# Tuning a minibinder against MntR

The target is the bacterial transcriptional regulator MntR.

Target sequence: MPRSGKRLSASLEDYLETIHHIVEEKQVARAKEIATRLKVSRSSVTEAFRSLSQKGLINYAPYEVITLTPAGTKVARDVIRRHQALKDFFLRVLAVEEELAEEGACQIEHTAPRPIIERLSLLMNYLDECPQGGADWIKNFNRYCQTGKTPDKCRECQNTNDNQ

Starting binder: GDEIEEKIEEAEKAKDTDEAFKYFQELEELIEEASSENLEKLARAVLKRMDRLEEMIENGEDDEELRYFRRFLGSLARRITQLLRARQ

Here is the predicted structure of the unmutated complex.
Amino acid sequence: MPRSGKRLSASLEDYLETIHHIVEEKQVARAKEIATRLKVSRSSVTEAFRSLSQKGLINYAPYEVITLTPAGTKVARDVIRRHQALKDFFLRVLAVEEELAEEGACQIEHTAPRPIIERLSLLMNYLDECPQGGADWIKNFNRYCQTGKTPDKCRECQNTNDNQ
Amino acid sequence: GDEIEEKIEEAEKAKDTDEAFKYFQELEELIEEASSENLEKLARAVLKRMDRLEEMIENGEDDEELRYFRRFLGSLARRITQLLRARQ
Repeated sequence: MPRSGKRLSASLEDYLETIHHIVEEKQVARAKEIATRLKVSRSSVTEAFRSLSQKGLINYAPYEVITLTPAGTKVARDVIRRHQALKDFFLRVLAVEEELAEEGACQIEHTAPRPIIERLSLLMNYLDECPQGGADWIKNFNRYCQTGKTPDKCRECQNTNDNQ
Repeated sequence: GDEIEEKIEEAEKAKDTDEAFKYFQELEELIEEASSENLEKLARAVLKRMDRLEEMIENGEDDEELRYFRRFLGSLARRITQLLRARQ
């Protein structure tokens, strides 16, 4: 069964994410600031607001005051969660610089299937909790990116084996 | 009636940030009883003050009290627009 009628476009997801950030900071969002942050025209913002309002995702009130409905908040939080998971993976596991990690997350977050993003999050948790040197894995990978060389021996294995 | 409108005008004209905050706090307690005309006037006053606070923050006066006042005004604007919408 096709899902085209219920999927929110990447553009509209960007609007909800932006509105959520402004509302979290200031309690209301206004069209001018949204247009500035997204680098779009005021007419594009107005059209997006009409669409989001028809979908029950925003309250479009007099004086160009914008807030999220509960449904809109849920969608925005899901987009933000996808963004943060991707950004964290790029920063912490792939050791990518913050600006590039942010750019990559923004470009991928709308299209990446949720089960894949969930697996990235689980991998990060595993590396954090793994007693077999998950932190060493990340350090060694970063060193490999810089030098092209792998470590000669696992530090935990070396400490155990050498002393025996 | 006239008392609420006068208080809105005082809030708009207050030059001291703490004084302005007190006026808007008093007005918050009156919004449920305010006429739709006064709610619209208050909404414009609230948004104008938020613009001034944003300018102050961008110009280096960024502190926790100003950010709290801005958030308070945003919450007030949201409640006012909800009341106006409900009266349609």

All structures and binding outcomes here come from computational prediction, not from measurement.

## Helices 3 and 4 at the target's Y63 and Q27 loops

The first variant, A43W+R44F in the binder's helix 3, ranks worse than the starting design. Both original residues rest against target Y63, as do their aromatic replacements, and W43 also reaches target V65. These contacts do not explain the decline, and the mutations are dropped.

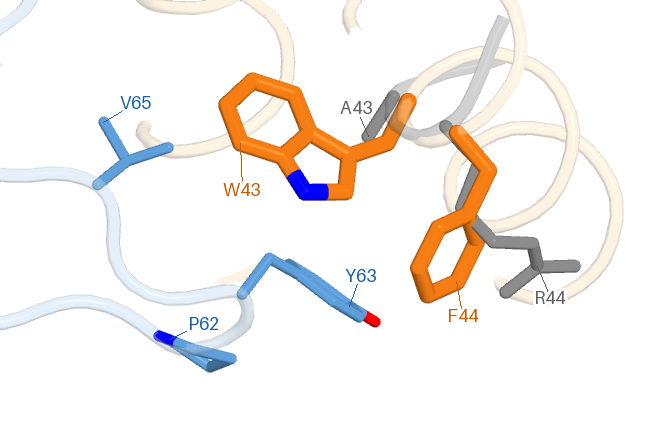
A43W+R44F beside target P62, Y63 and V65, with old side chains in gray, new ones in orange and target residues in blue. These views use one predicted model apiece and draw its polar contacts as dashes; some don't hold up in repeat predictions, and the text doesn't count them.

With R67K+R78A+T81M in helix 4, the modelled interface improves, making this the running best. M81 keeps threonine's contacts with target A61 and V65 and extends to Y63. Meanwhile, K67 gives up a salt bridge to target E25, and A78 loses a hydrogen bond to target Q27 and packing against T67. Methionine's longer nonpolar side chain may outweigh those losses, though no mutation is tested alone.

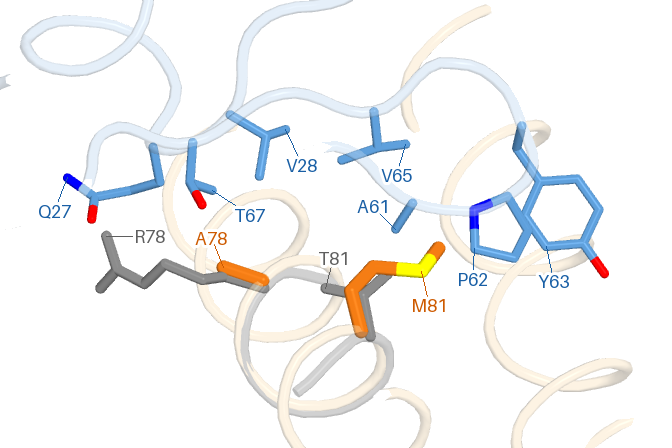
T81M and R78A with target Q27, V28, A61, Y63, V65 and T67.

E54D+G74E+A78V ranks far worse than the running best, and the complex can no longer be modelled reliably. Aspartate shortens the helix 3 side chain that forms a salt bridge with target K26. The other mutations add bulk where helix 4 skims target Q27 and V28. Lost reach or crowding could be responsible.

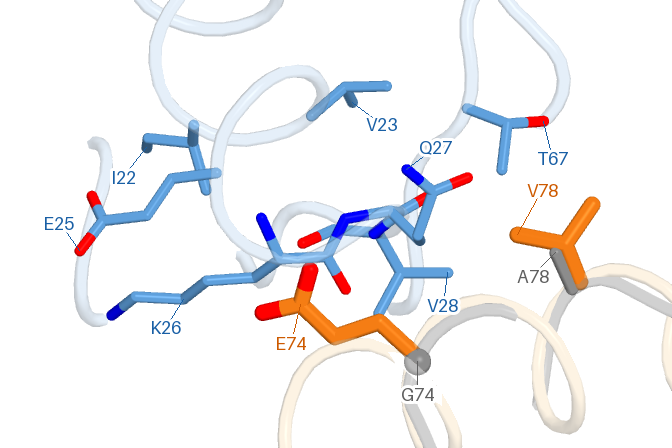
G74E and A78V overlaid on the earlier design's pose, near target K26, Q27, V28 and T67.

## Helix 3 facing target K26 and R30

L47V+M50F is expected to be a stronger binder and becomes the running best. V47 draws back from target R30, Y63 and V65, while F50 lies against K26, V28 and R30, which methionine only grazed. A flat ring suits a surface made of valine and the hydrocarbon stems of lysine and arginine. Binder E54 now also packs against target K26, although it sits near the like-charged target E33.

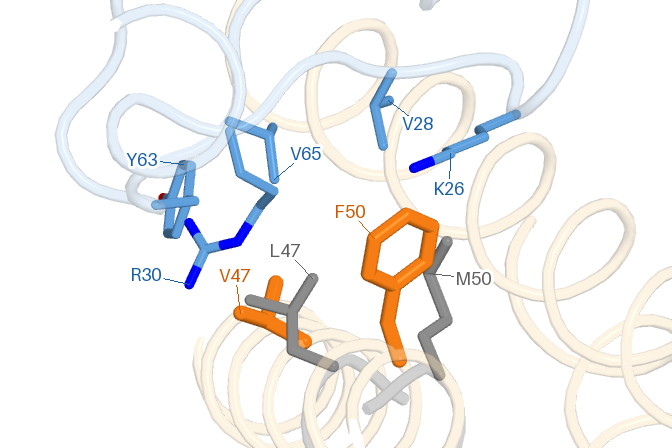
L47V+M50F with target K26, V28, R30, Y63 and V65.

The modelled interface deteriorates sharply with V47I+E54F+L84S, leaving no dependable binding pose. Binder V47 and L84 had little or no contact to lose. E54, however, paired with target K26, and phenylalanine cannot form that salt bridge, which makes it a plausible cause.

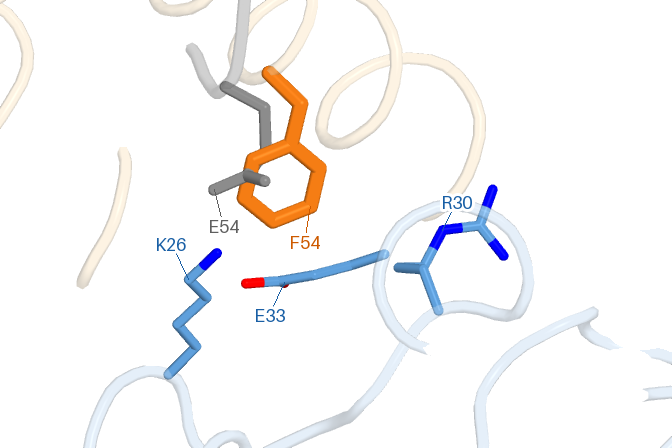
E54F superimposed on the earlier design's pose, with target K26, R30 and E33.

D51G+R71K+R85Y also ranks far worse. Glycine removes the salt bridge from binder D51 to target R30 and may loosen helix 3. In helix 4, K71 still touches target Q27 but lacks arginine's hydrogen bonds to the backbone of target E24 and E25. Position 85 only brushes target N59 either way, so the lost polar contacts are the likelier explanation.

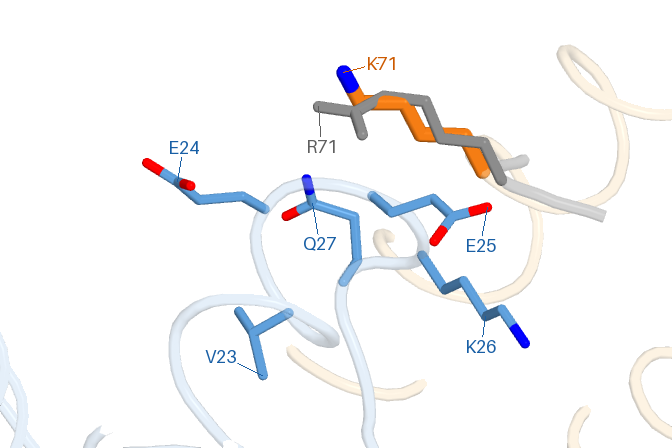
R71K beside target residues V23 through Q27.

F50L+A78S is expected to be a weaker binder than the running best. Leucine just grazes target R30, where phenylalanine covered K26, V28 and R30, and binder E54 stops packing against K26. S78 remains as marginal as alanine, suggesting that the missing ring matters more.

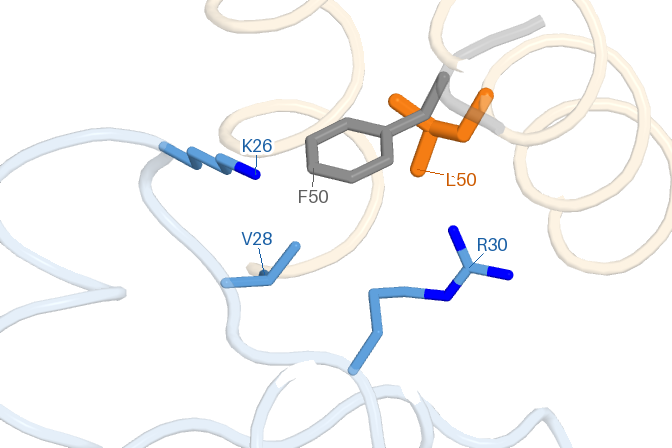
F50L with target K26, V28 and R30.

For E40L+E54Q+L84F, the ranking is worse as well. Q54 replaces the salt bridge to target K26 with a hydrogen bond. L40 gains packing against target P62, which F84 touches lightly, while binder M81 loses contact with target N59. The added hydrophobic surface brings no net benefit, and the contacts leave the cause unclear.

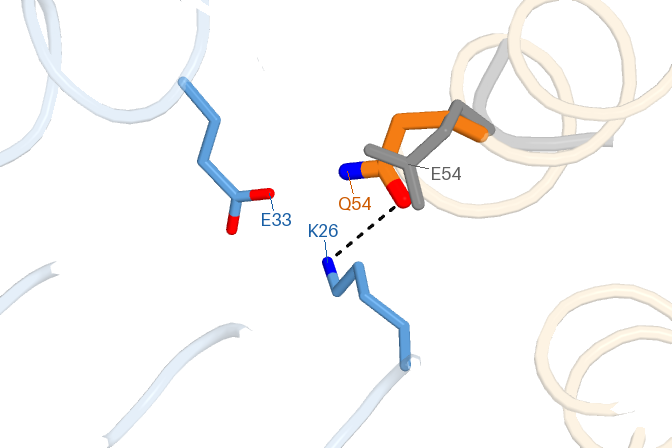
E54Q with target K26 and E33.

D51E+E54Y+S75H ranks far worse and yields no trustworthy pose. It alters the binder's partners for target R30 and K26 together, and puts a ring where the small S75 fits against target Q27. Tyrosine, like phenylalanine, may be a poor match for K26 here, but the effects cannot be separated.

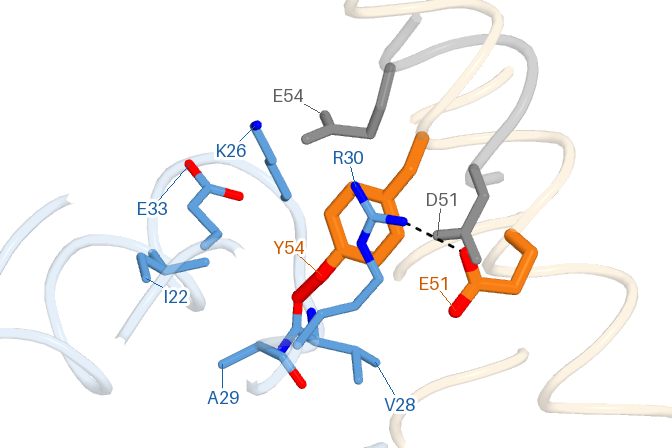
E54Y and D51E placed on the earlier design's pose, near target K26, V28, R30 and E33.

With F50L+E54R+A77V, the modelled interface deteriorates greatly. The binder shifts, bringing L50 against target Q27 and V77 against V28, and binder R70 loses its salt bridge to target E25. R54 places a positive charge against target K26 and near R30, so repulsion probably compounds the loss of the F50 ring.

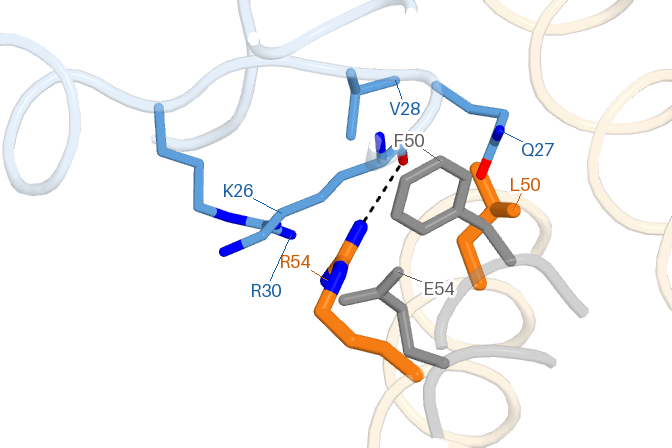
E54R and F50L near target K26, Q27, V28 and R30, with the old binder overlaid on the new pose.

E40A+E54Q ranks about level with the running best and is not kept. Position 40 scarcely meets target Y63 before or after. Q54 again hydrogen-bonds to target K26, so a neutral polar partner appears adequate, perhaps because it also avoids repelling target E33. The earlier decline with E40L+E54Q+L84F therefore probably involves L40 or F84.

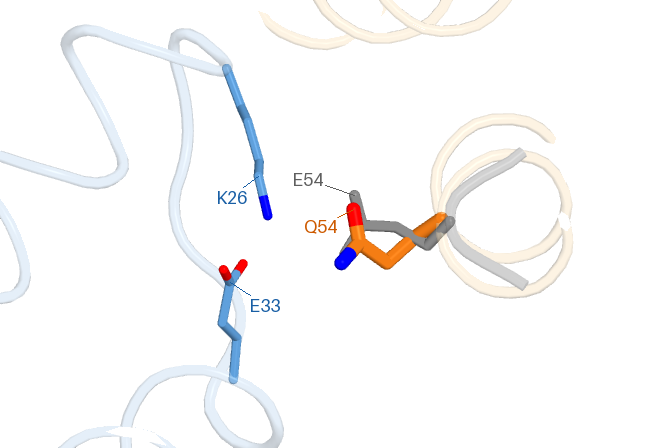
E54Q next to target K26 and E33.

## The target's A61–V65 patch and the interface margins

A43F+R44K+L83V ranks better and takes over as the running best. Alanine touched only target Y63, whereas F43 spreads across A61, P62, Y63 and V65, a largely nonpolar patch well suited to an aromatic ring. K44 also packs against Y63, and V83 stays clear of the target. Binder V47 and M81 gain contacts with target V65 and T67, respectively.

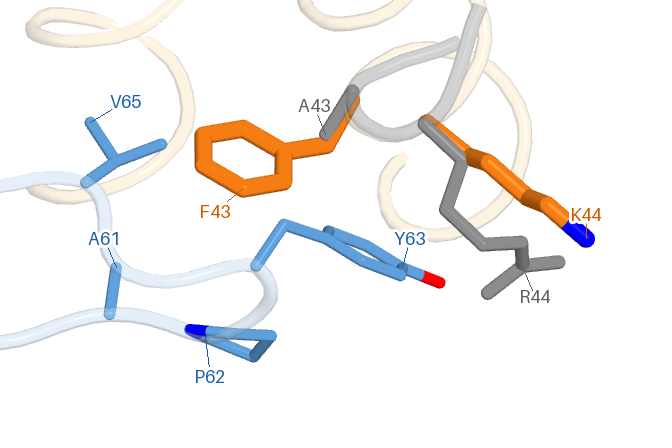
A43F and R44K with target A61, P62, Y63 and V65.

K48M+E54Q+S75G leaves the ranking essentially unchanged and is set aside. Binder position 48 has no lasting target contact, Q54 makes its familiar hydrogen bond to target K26, and G75 gives up most of serine's packing against target Q27. That packing seems dispensable.

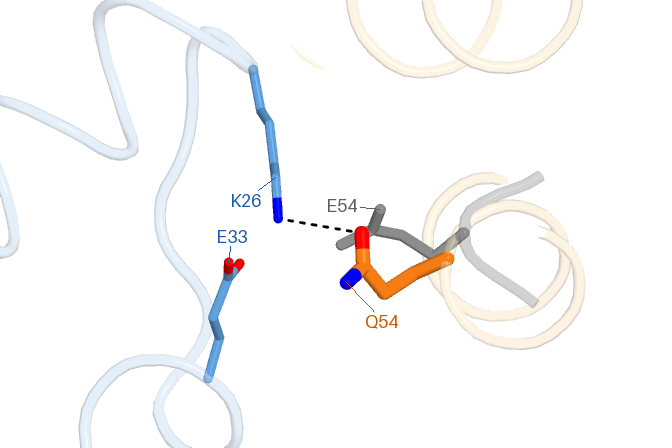
E54Q between target K26 and E33.

The modelled interface deteriorates with F43V+D51E. Valine retains only target Y63 from the patch that phenylalanine covered, and binder M81 loses target N59 and T67. E51 preserves the salt bridge to target R30 but approaches the negative target E64. Reduced coverage and repulsion may both contribute.

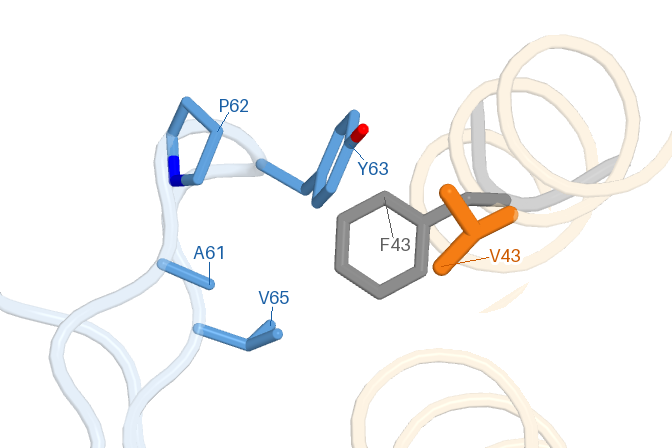
F43V with target A61, P62, Y63 and V65.

S36D+Y68E+R70Q ranks much the same as the running best, which stays in place. Binder positions 36 and 68 make no persistent target contact. Q70 still packs against target K26 but loses the salt bridge to E25. It also removes a positive charge next to K26, so the two effects may cancel.

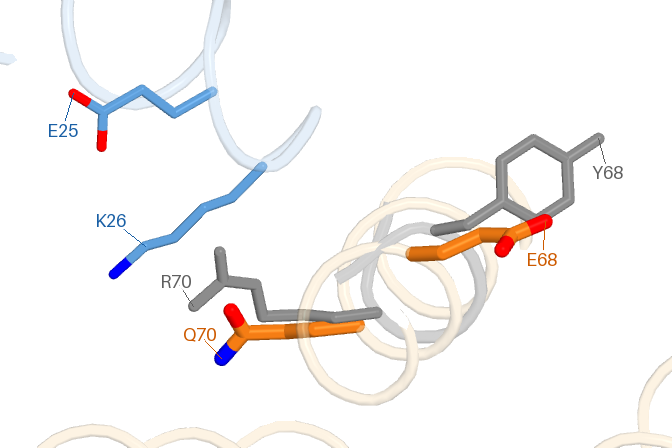
R70Q and Y68E shown with target E25 and K26.

F43L+E54Q+M56R is expected to be a weaker binder. L43 only skims target A61, abandoning P62, Y63 and V65. R56 has no regular target contact, and Q54, hydrogen-bonded to target K26, was tolerated in other variants. The loss of the F43 ring is thus the most likely cause.

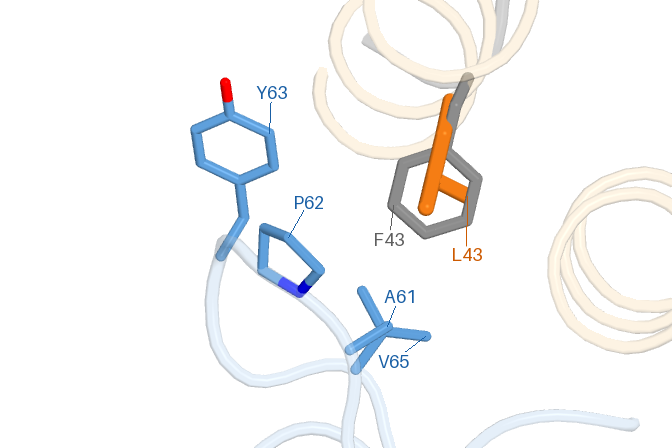
F43L with target A61, P62, Y63 and V65.

F21R+Y68L+A78R makes no appreciable difference to the ranking and is not adopted. Binder positions 21, in helix 2, and 68 remain out of contact. The restored R78 packs against target T67, which alanine hardly reached. This suggests that R78A contributed little to the earlier gain, and that position 78 need not be small.

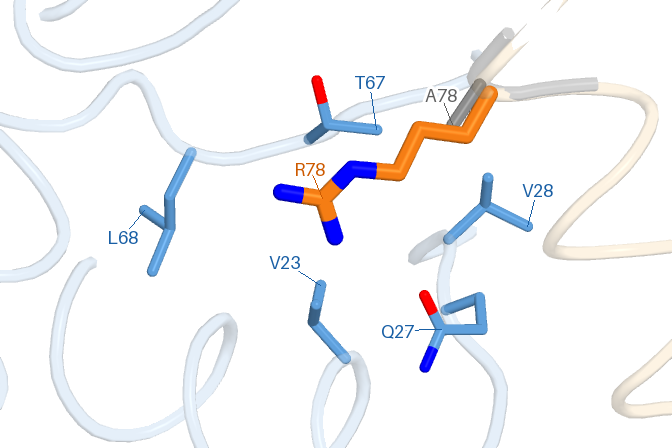
A78R near target Q27, V28 and T67.

## What MntR wants from a binder

The best design overall carries R67K+R78A+T81M, L47V+M50F and A43F+R44K+L83V. It ranks far better than the starting design, and its interface is predicted with confidence.

Final binder: GDEIEEKIEEAEKAKDTDEAFKYFQELEELIEEASSENLEKLFKAVVKRFDRLEEMIENGEDDEELKYFRRFLGSLAARIMQVLRARQ

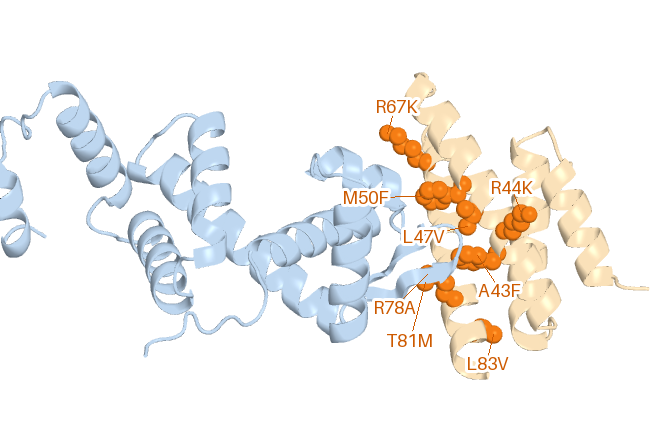
The final complex, with the target in pale blue, the binder in pale orange and side chains that differ from the start as orange spheres.

The predictions favor two phenylalanines on helix 3: F43 over target A61, P62, Y63 and V65, and F50 over target K26, V28 and R30. Variants with smaller aliphatic residues in place of either ring rank worse. Bulk alone is not enough, since W43 paired with F44 also ranks worse. Binder K44 and V47 add packing at target Y63 and V65, and the long, flexible M81 lies across target N59, A61 and T67.

Among polar contacts, the predictions favor D51 opposite target R30, R71 at the backbone of target E24 and E25, and glutamate or glutamine at binder position 54 to meet target K26. The salt bridges from binder positions 67 and 70 appear expendable.

Aromatic, positive or shortened side chains at binder position 54 are best avoided, as is replacing D51 or putting glutamate at 74 or histidine at 75. These mutations appear only in combinations, so each is suspect without being individually proven to lower predicted affinity.